Engineer: What surface of the target does the binder cover?

Analyst: A patch of helices and loops on pyruvate ferredoxin oxidoreductase from Alphaproteobacteria, mixing basic, polar and nonpolar side chains. All structures and binding effects here are computed, not measured.

Engineer: The target sequence is: MAAKKAQDNKSPEEFEIRLSGSGGQGLQLSAKIFARAFSDEGKFVAQSQSYEPTSRGGLSRSDLVVGQGEPDYPLATKVDFMLILDQLAVKKKDTAIGDGALVIIDTRLVTDPPKGNFRVLALPLSDTAIGLGNPRVANIVALGAMVGEGNLCSLKVMETAIRQCVPKKFTDLNIAAFQEGLKLVSEKST

The starting 65-residue minibinder, our first reference, is: MSKKKISKEELIKEIKIAMAILKAEGYDDDKELILYMLQLNGVDPDWSEEELLEEIEEYLKEVAQ

Predicted structure:
């Protein structure tokens, strides 16, 4: 018992988030919101992006490495929490996804999710956004699902980060999207 | 990859793209919705939100003529 009880140590965790999909899905905005929330909780955040910065599609990917202290290495090695909002971003064999990772996908836009030793949670993220009257908030519905299922940060800190990162006219819509995302995972979901 | 201030010409191109998408989806011209589309598309010209709204307003005014 004594030699390997990591949970008794409550050691700081480093974990990686990958937000992936296509251009125009707001994944850079979601990464900015995450970075703000983690920073407001006193965590260190390293961020990288790989995408074409236009509204015409193409691969969009943002990675965040989160830790309690300054990271000793520059980039994440395995993704612990992954969002996929578009089939374009799916790799058949995705070796970047860590064992036991949580992979959240949109049921409408991702029809053939990745397979491996990780959990895939299929949620109606884009349909929920459409139901709120703006399909462009699926990225924030996804934030709600990720925070709720992954217990990534406090809900109040995330709500504050959303309010600070989106235009004022759209804060109520984005908060509603976040809350709907939380609801998607607060009940039994598969 | 560091962000780089885009030219006014490039910004107007992104505004046109956002407007075309919004029109195809049945939305009216709305400067704050266009600004939101720019943010969602990752357009970050290192301009203030006020400067972006001014450029959007000027373009909308020009198109209305």
């Amino acid at each position: 018992m004594a030699a390997k009880k990591a949970q008794d140590n409550k050691s700081p965790e480093e974990f990686e988030i990958r937000l992936s999909g296509s251009g125009g899905q707001g994944l850079q905005l979601s990464a900015k919101i995450f970075a703000r929330a983690f920073s407001d909780e006193g965590k260190f955040v390293a961020q990288s992006q790989s995408y074409e910065p236009t509204s015409r599609g193409g691969l969009s990917r943002s990675d965040l490495v989160v830790g309690q202290g300054e990271p000793d290495y520059p980039l994440a090695t395995k993704v612990d929490f992954m969002l996929i909002l578009d089939q374009l971003a799916v790799k058949k064999k995705d070796t970047a996804i860590g064992d036991g990772a949580l992979v959240i996908i949109d049921t409408r836009l991702v029809t053939d999710p990745p397979k491996g030793n990780f959990r895939v949670l299929a949620l109606p993220l884009s349909d929920t956004a459409i139901g709120l009257g703006n399909p462009r908030v699926a990225n924030i519905v996804a934030l709600g699902a990720m925070v709720g299922e992954g217990n990534l940060c406090s809900l109040k800190v995330m709500e504050t980060a959303i309010r600070q990162c989106v235009p004022k006219k759209f804060t109520d819509l984005n908060i509603a999207a976040f809350q709907e995302g939380l609801k998607l995972v607060s009940e039994k979901s598969t | 990859m560091s962000k780089k201030k885009i030219s006014k010409e490039e910004l107007i191109k992104e505004i046109k793209i956002a407007m075309a998408i919004l029109k195809a989806e049945g939305y009216d011209d709305d400067k704050e919705l266009i600004l939101y589309m720019l943010q969602l598309n990752g357009v970050d010209p290192d301009w203030s939100e006020e400067e972006l709204l001014e450029e959007i307003e000027e373009y909308l005014k020009e198109v209305a003529q």

Is the L33D candidate affinity-enhancing, affinity-reducing or neutral?

Analyst: Predicted to be affinity-enhancing, and it becomes the reference. The start has no reliable pose, whereas Asp33, in binder helix 2, rests against target Lys169 and Phe170 and forms a salt bridge with the lysine. Charge pairing probably helps position the helix.

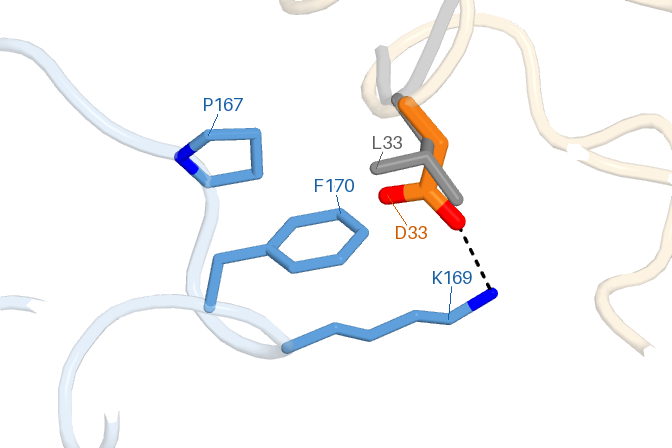
L33D by target Pro167, Lys169 and Phe170, with the old binder overlaid on the new pose, old side chain gray, new orange and target blue. In every panel, a dashed line is a polar contact in that particular model; the discussion ignores those that don't recur across predictions.

Engineer: True or false: D33P strengthens binding.

Analyst: False; predicted binding gets far weaker, with no dependable pose. Proline cannot pair with target Lys169 and may also distort the helix.

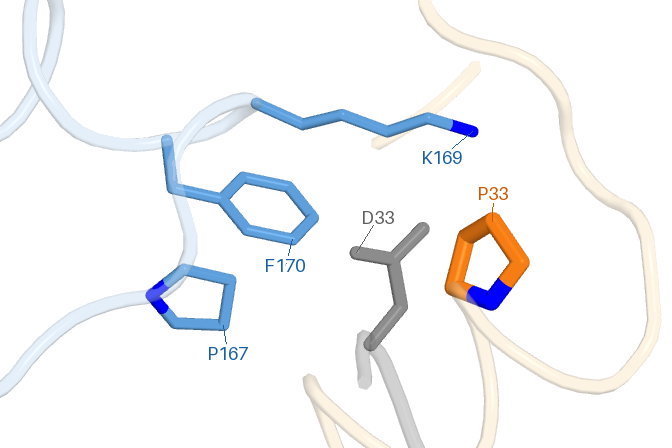
D33P by target Pro167, Lys169 and Phe170.

Engineer: How would you categorise D30T?

Analyst: Affinity-reducing, as modelled. Binder loop residue Asp30 also bridges to target Lys169. With threonine the placement becomes uncertain, plausibly because a hydroxyl cannot replace that charge.

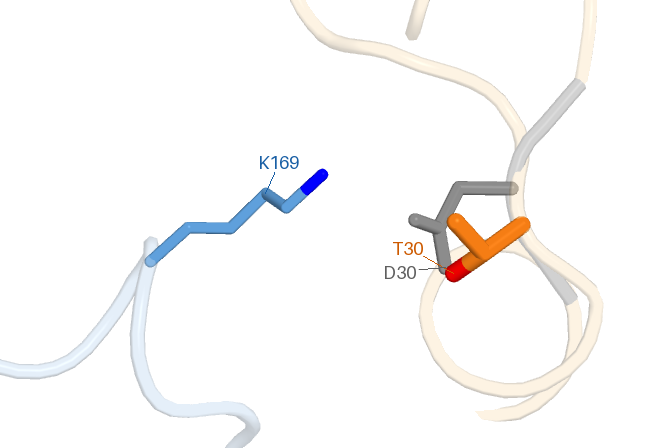
D30T by target Lys169.

Engineer: Classify the candidate with D30Q, Y36N and D44E.

Analyst: Strongly affinity-reducing in the prediction, with no clear pose. It removes binder Asp30's charge and the helix 2 ring of Tyr36, which lies against target Leu29, Val166, Pro167 and Phe170. Binder loop residue Asp44 only grazes target Tyr51. The first two losses look costlier, but the edits are not separated.

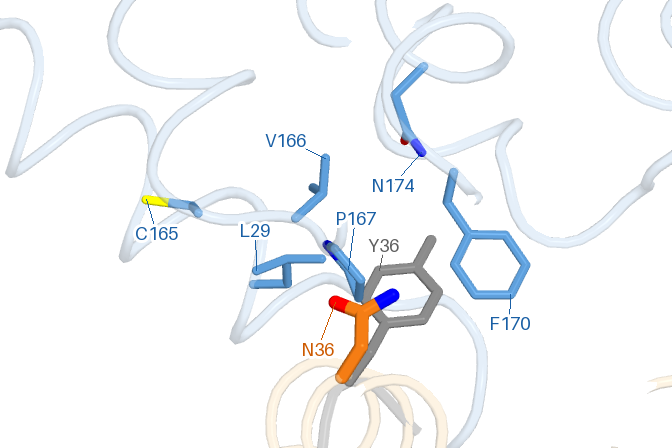
Y36N on the reference pose, by target Leu29, Val166, Pro167 and Phe170.

Engineer: True or false: E14Y, E25Y and L40T together strengthen binding.

Analyst: False; modelled binding is far weaker and the pose unresolved. In binder helix 1, Glu14 skims target Pro53 and Ser55, while Glu25 pairs with target Arg136. Binder Leu40, in helix 2, nestles against target Gly26, Leu29 and Arg136. Lost charge and lost packing could both contribute.

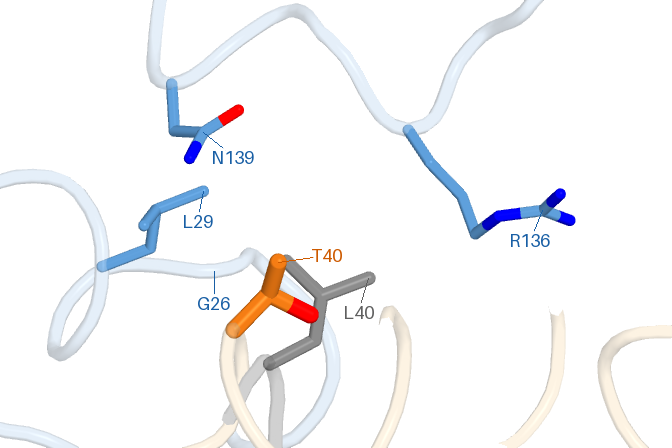
L40T by target Gly26, Leu29 and Arg136.

Engineer: Categorise E25R with Q39I and D44G.

Analyst: Predicted to be affinity-reducing, without a settled pose. Arginine replaces target Arg136's acidic partner with a like charge, which may repel it. Binder Gln39, in helix 2, only brushes target Gln28, Leu29, Lys32 and Cys165, and binder Asp44 makes little contact, though either edit could matter.

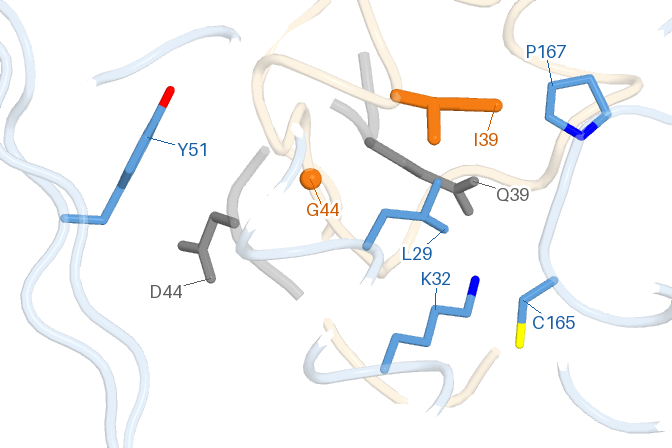
Q39I and D44G by target Leu29, Lys32, Tyr51 and Cys165.

Engineer: Classify E32I.

Analyst: Sharply affinity-reducing, as computed, and the pose becomes unreliable. Binder Glu32, in helix 2, hardly reaches target Pro167, so its contacts do not explain the drop. Its charge may suit the nearby target lysines.

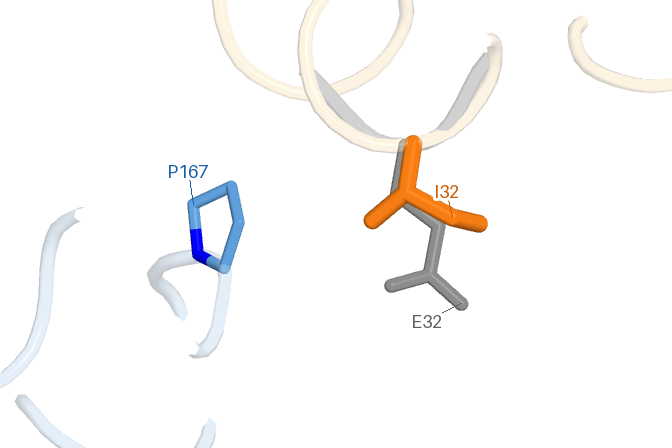
E32I on the reference pose, by target Pro167.

Engineer: True or false: D33N, Y36F and E49V strengthen binding.

Analyst: False; expected binding is much weaker, with no firm placement. Asparagine keeps roughly the shape of binder Asp33 without the charge for target Lys169, and phenylalanine keeps binder Tyr36's ring without its hydroxyl. Glu49, in binder helix 3, has no persistent contact. No single edit can be blamed.

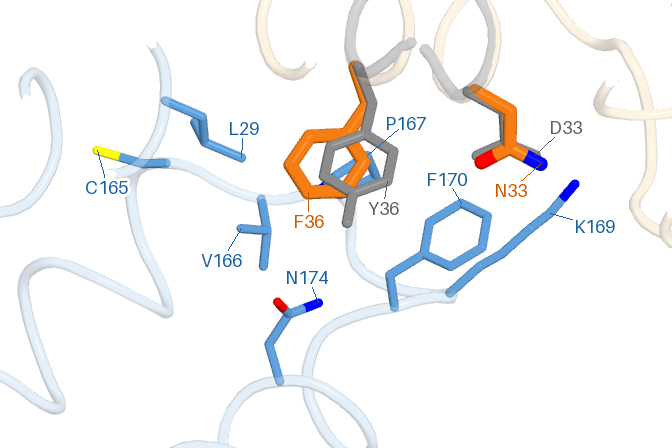
Y36F and D33N on the reference pose, by target Pro167, Lys169, Phe170 and Asn174.

Engineer: Categorise Y36R.

Analyst: Affinity-reducing in the model, leaving the pose in doubt. A flexible, positive side chain probably substitutes poorly for a ring on the nonpolar patch around target Pro167 and Phe170, especially with lysines alongside.

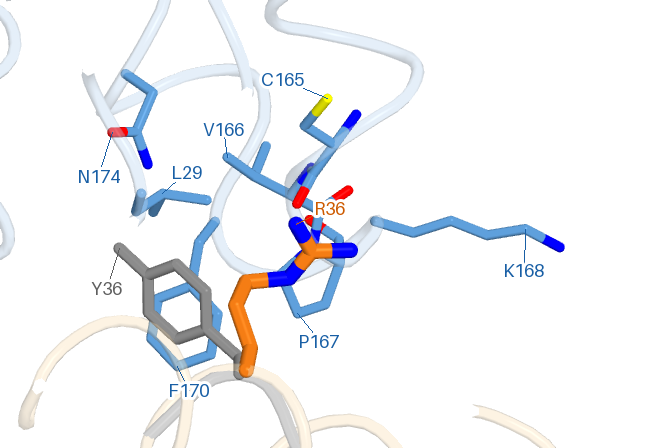
Y36R on the reference pose, by target Pro167, Lys168 and Phe170.

Engineer: Classify D33Y with Y36Q and E49A.

Analyst: Predicted to be strongly affinity-reducing, with no trustworthy pose. Binder Asp33's salt bridge and Tyr36's aromatic surface go together. That likely outweighs trimming binder Glu49, which lacks a steady partner.

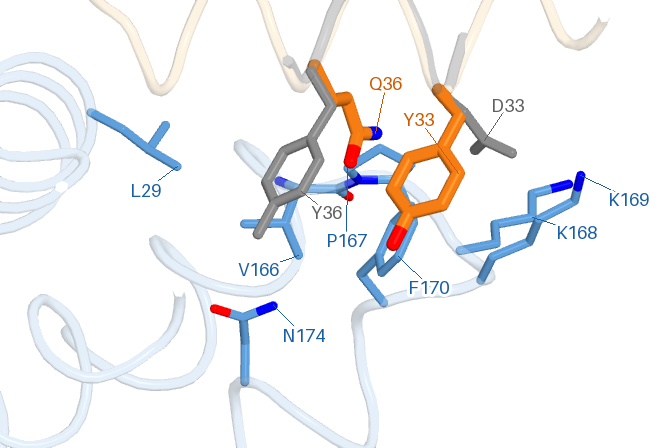
Y36Q and D33Y on the reference pose, by target Pro167, Lys169 and Phe170.

Engineer: True or false: E25W strengthens binding.

Analyst: False; computed binding gets weaker and the placement uncertain. Bulky, neutral tryptophan cannot keep the glutamate's salt bridge to target Arg136, suggesting that this arginine favors an acidic partner.

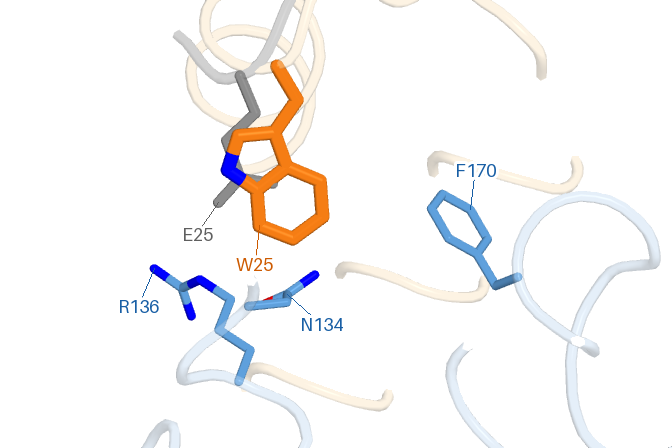
E25W by target Asn134, Arg136 and Phe170.

Engineer: Categorise E25D with E32F and Q39R.

Analyst: Heavily affinity-reducing by prediction, with no defined pose. The shorter binder Asp25 may not reach target Arg136, phenylalanine removes an acid near target Pro167, and binder Arg39 could put positive charge near target Lys32. Their shares are unknown.

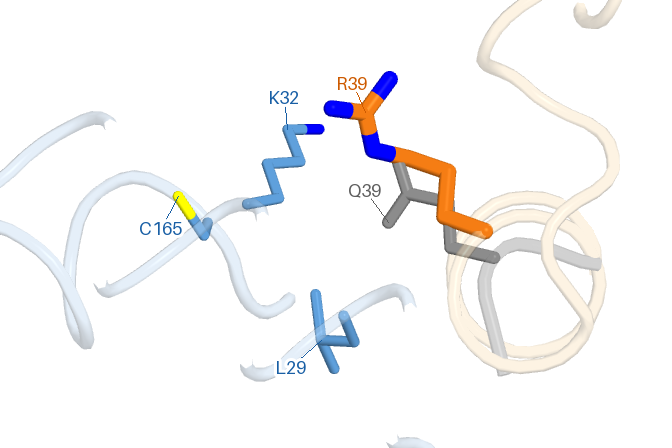
Q39R on the reference pose, by target Leu29, Lys32 and Cys165.

Engineer: Classify M19Y.

Analyst: Affinity-enhancing, as modelled, so it joins L33D in the reference. Neither side chain at this helix 1 position keeps contact with the target. Elsewhere, binder Gln39 gains a hydrogen bond to the backbone of target Cys165, so the benefit may come indirectly, through how the helices sit.

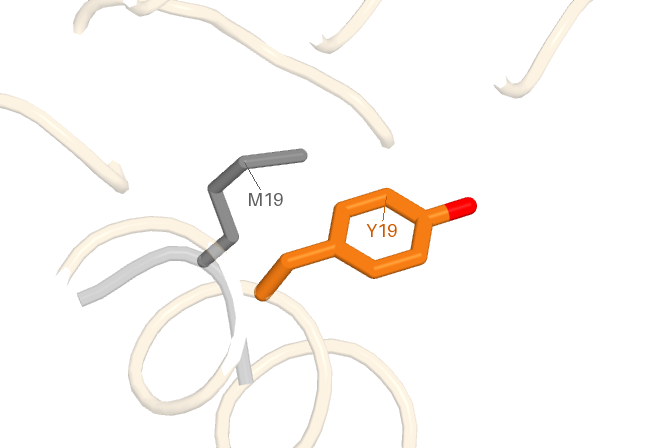
M19Y, with no target residue close enough to draw.

Engineer: True or false: E32Y strengthens binding.

Analyst: False; predicted binding is far weaker, without a reliable pose. In this reference, binder Glu32 lies against target Pro167 and Lys169 and hydrogen-bonds to the lysine's backbone. Like isoleucine, tyrosine probably fits poorly where a carboxylate is preferred.

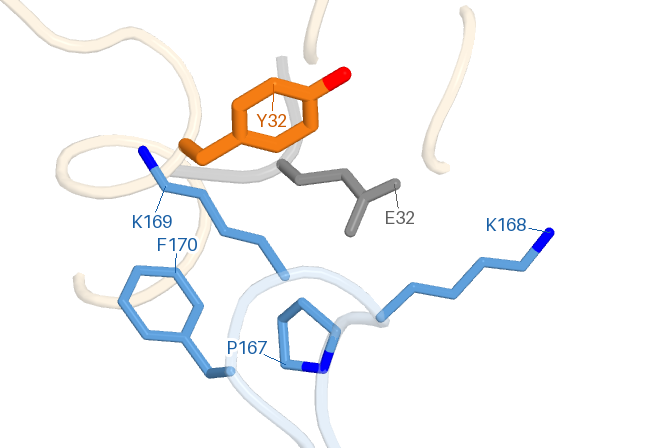
E32Y by target Pro167, Lys168 and Lys169.

Engineer: Categorise S2D.

Analyst: Affinity-neutral in the prediction, so the reference stands. Neither serine nor aspartate at this binder loop position steadily touches the target. Added negative charge apparently does little without a partner.

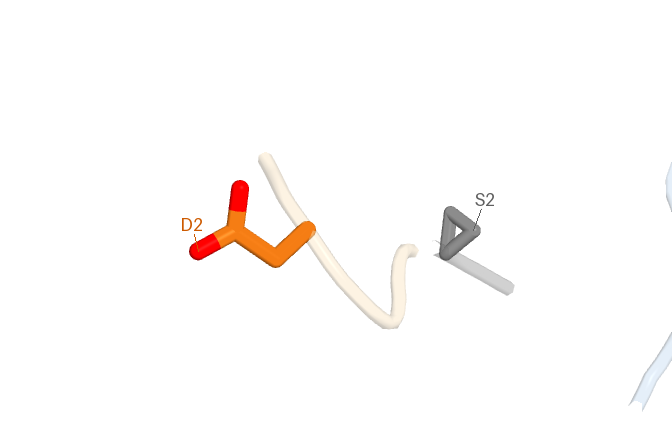
S2D, with the old binder overlaid on the new pose and no target residue close enough to draw.

Engineer: Classify K13E.

Analyst: Computed to be affinity-reducing. Neither residue at this helix 1 position has a lasting target contact, yet the interface shifts. Binder Asn41 gains a hydrogen bond to target Gly24's backbone, while binder Gln39 and Leu40 lose theirs to the backbones of target Cys165 and Gly26. The exchange seems unfavorable.

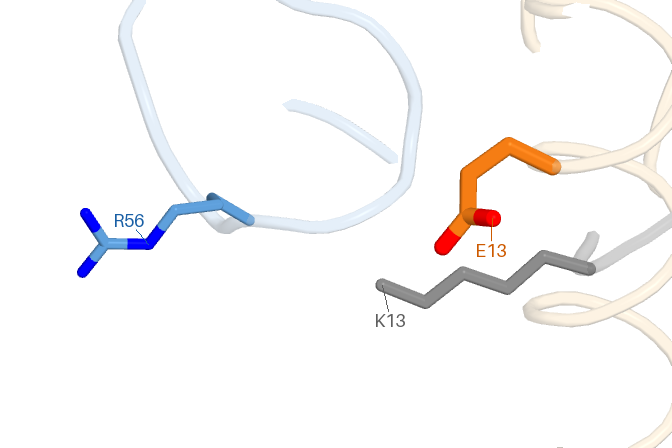
K13E by target Arg56.

Engineer: True or false: D33Q strengthens binding.

Analyst: False; modelled binding falls steeply and the pose is unresolved. Glutamine is polar but cannot form the salt bridge with target Lys169. Every candidate replacing binder Asp33 loses that charge and fares much worse, which suggests polarity alone is insufficient.

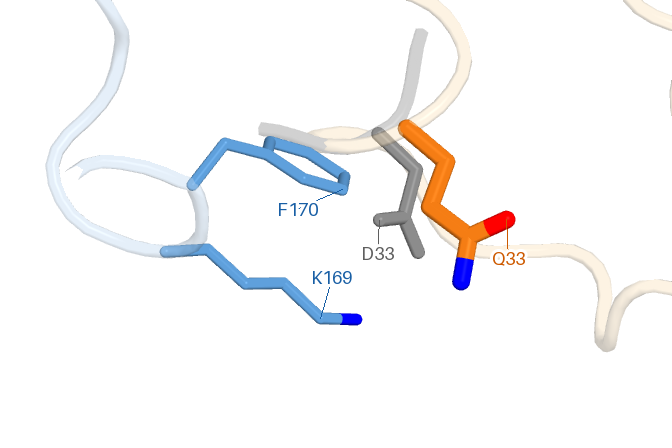
D33Q by target Lys169 and Phe170.

Engineer: Categorise Y27R with M37E and E49M.

Analyst: Predicted to be affinity-enhancing, and all three enter the reference. In binder helix 2, Met37 leans on target Arg136, whereas Glu37 forms a salt bridge with it. Binder Met49 packs against target Cys165 and Val166, where glutamate has no steady contact. In the binder loop, Arg27 replaces an unengaged tyrosine and brings a like charge near target Arg136.

Meanwhile, binder Asp28 gains a salt bridge to target Lys169, and binder Glu25 loses its own to target Arg136. The new pairing and nonpolar packing plausibly outweigh any repulsion, but no edit can be credited alone.

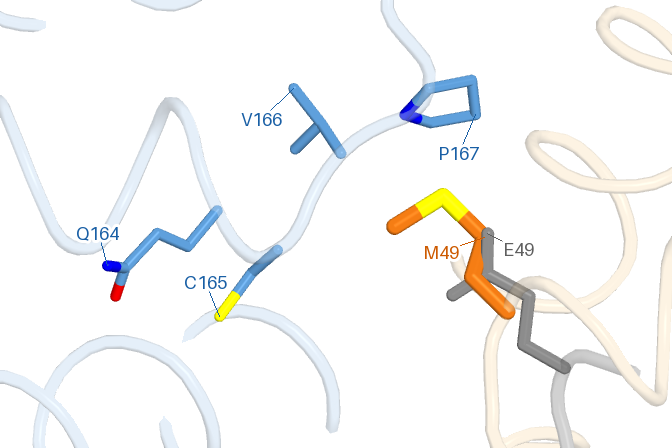
E49M by target Gln164, Cys165, Val166 and Pro167.

Engineer: Which design is best overall?

Analyst: The one carrying M19Y, Y27R, L33D, M37E and E49M. It has a confidently modelled interface and is predicted to bind far better than the start. Its sequence is: MSKKKISKEELIKEIKIAYAILKAEGRDDDKEDILYELQLNGVDPDWSMEELLEEIEEYLKEVAQ

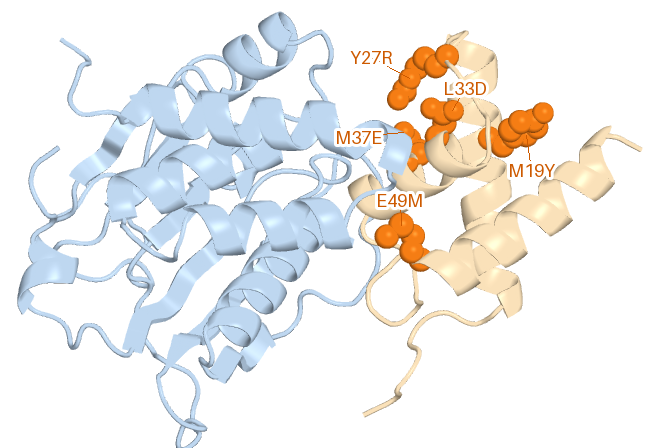
The final complex, with the target pale blue, the binder pale orange and side chains that differ from the start as orange spheres.

Engineer: What does this target want from a binder?

Analyst: The predictions favor acids placed against its basic residues, with binder helix 2 carrying most of the interface. Binder Asp28, Asp30 and Asp33 pair with target Lys169, binder Glu37 with target Arg136, and binder Asp44 with target Lys32. Binder Glu32 hydrogen-bonds to the backbone of target Lys168 and Lys169.

They also favor nonpolar cover between those charges. Binder Tyr36 lies on target Pro167 and Phe170 and hydrogen-bonds to target Asn174. Binder Leu35 meets target Pro167, and binder Met49 covers target Cys165 and Val166. Binder Gln39 and Leu40 add packing and hydrogen bonds to the target's backbone, while binder Tyr19 seems to help indirectly.

The predictions argue against neutral replacements at binder positions 30, 32 and 33, giving up the tyrosine at 36, or leaving target Arg136 without an acidic partner. Acids added where they have no partner, as at binder positions 2 and 13, bring no predicted gain and can do harm.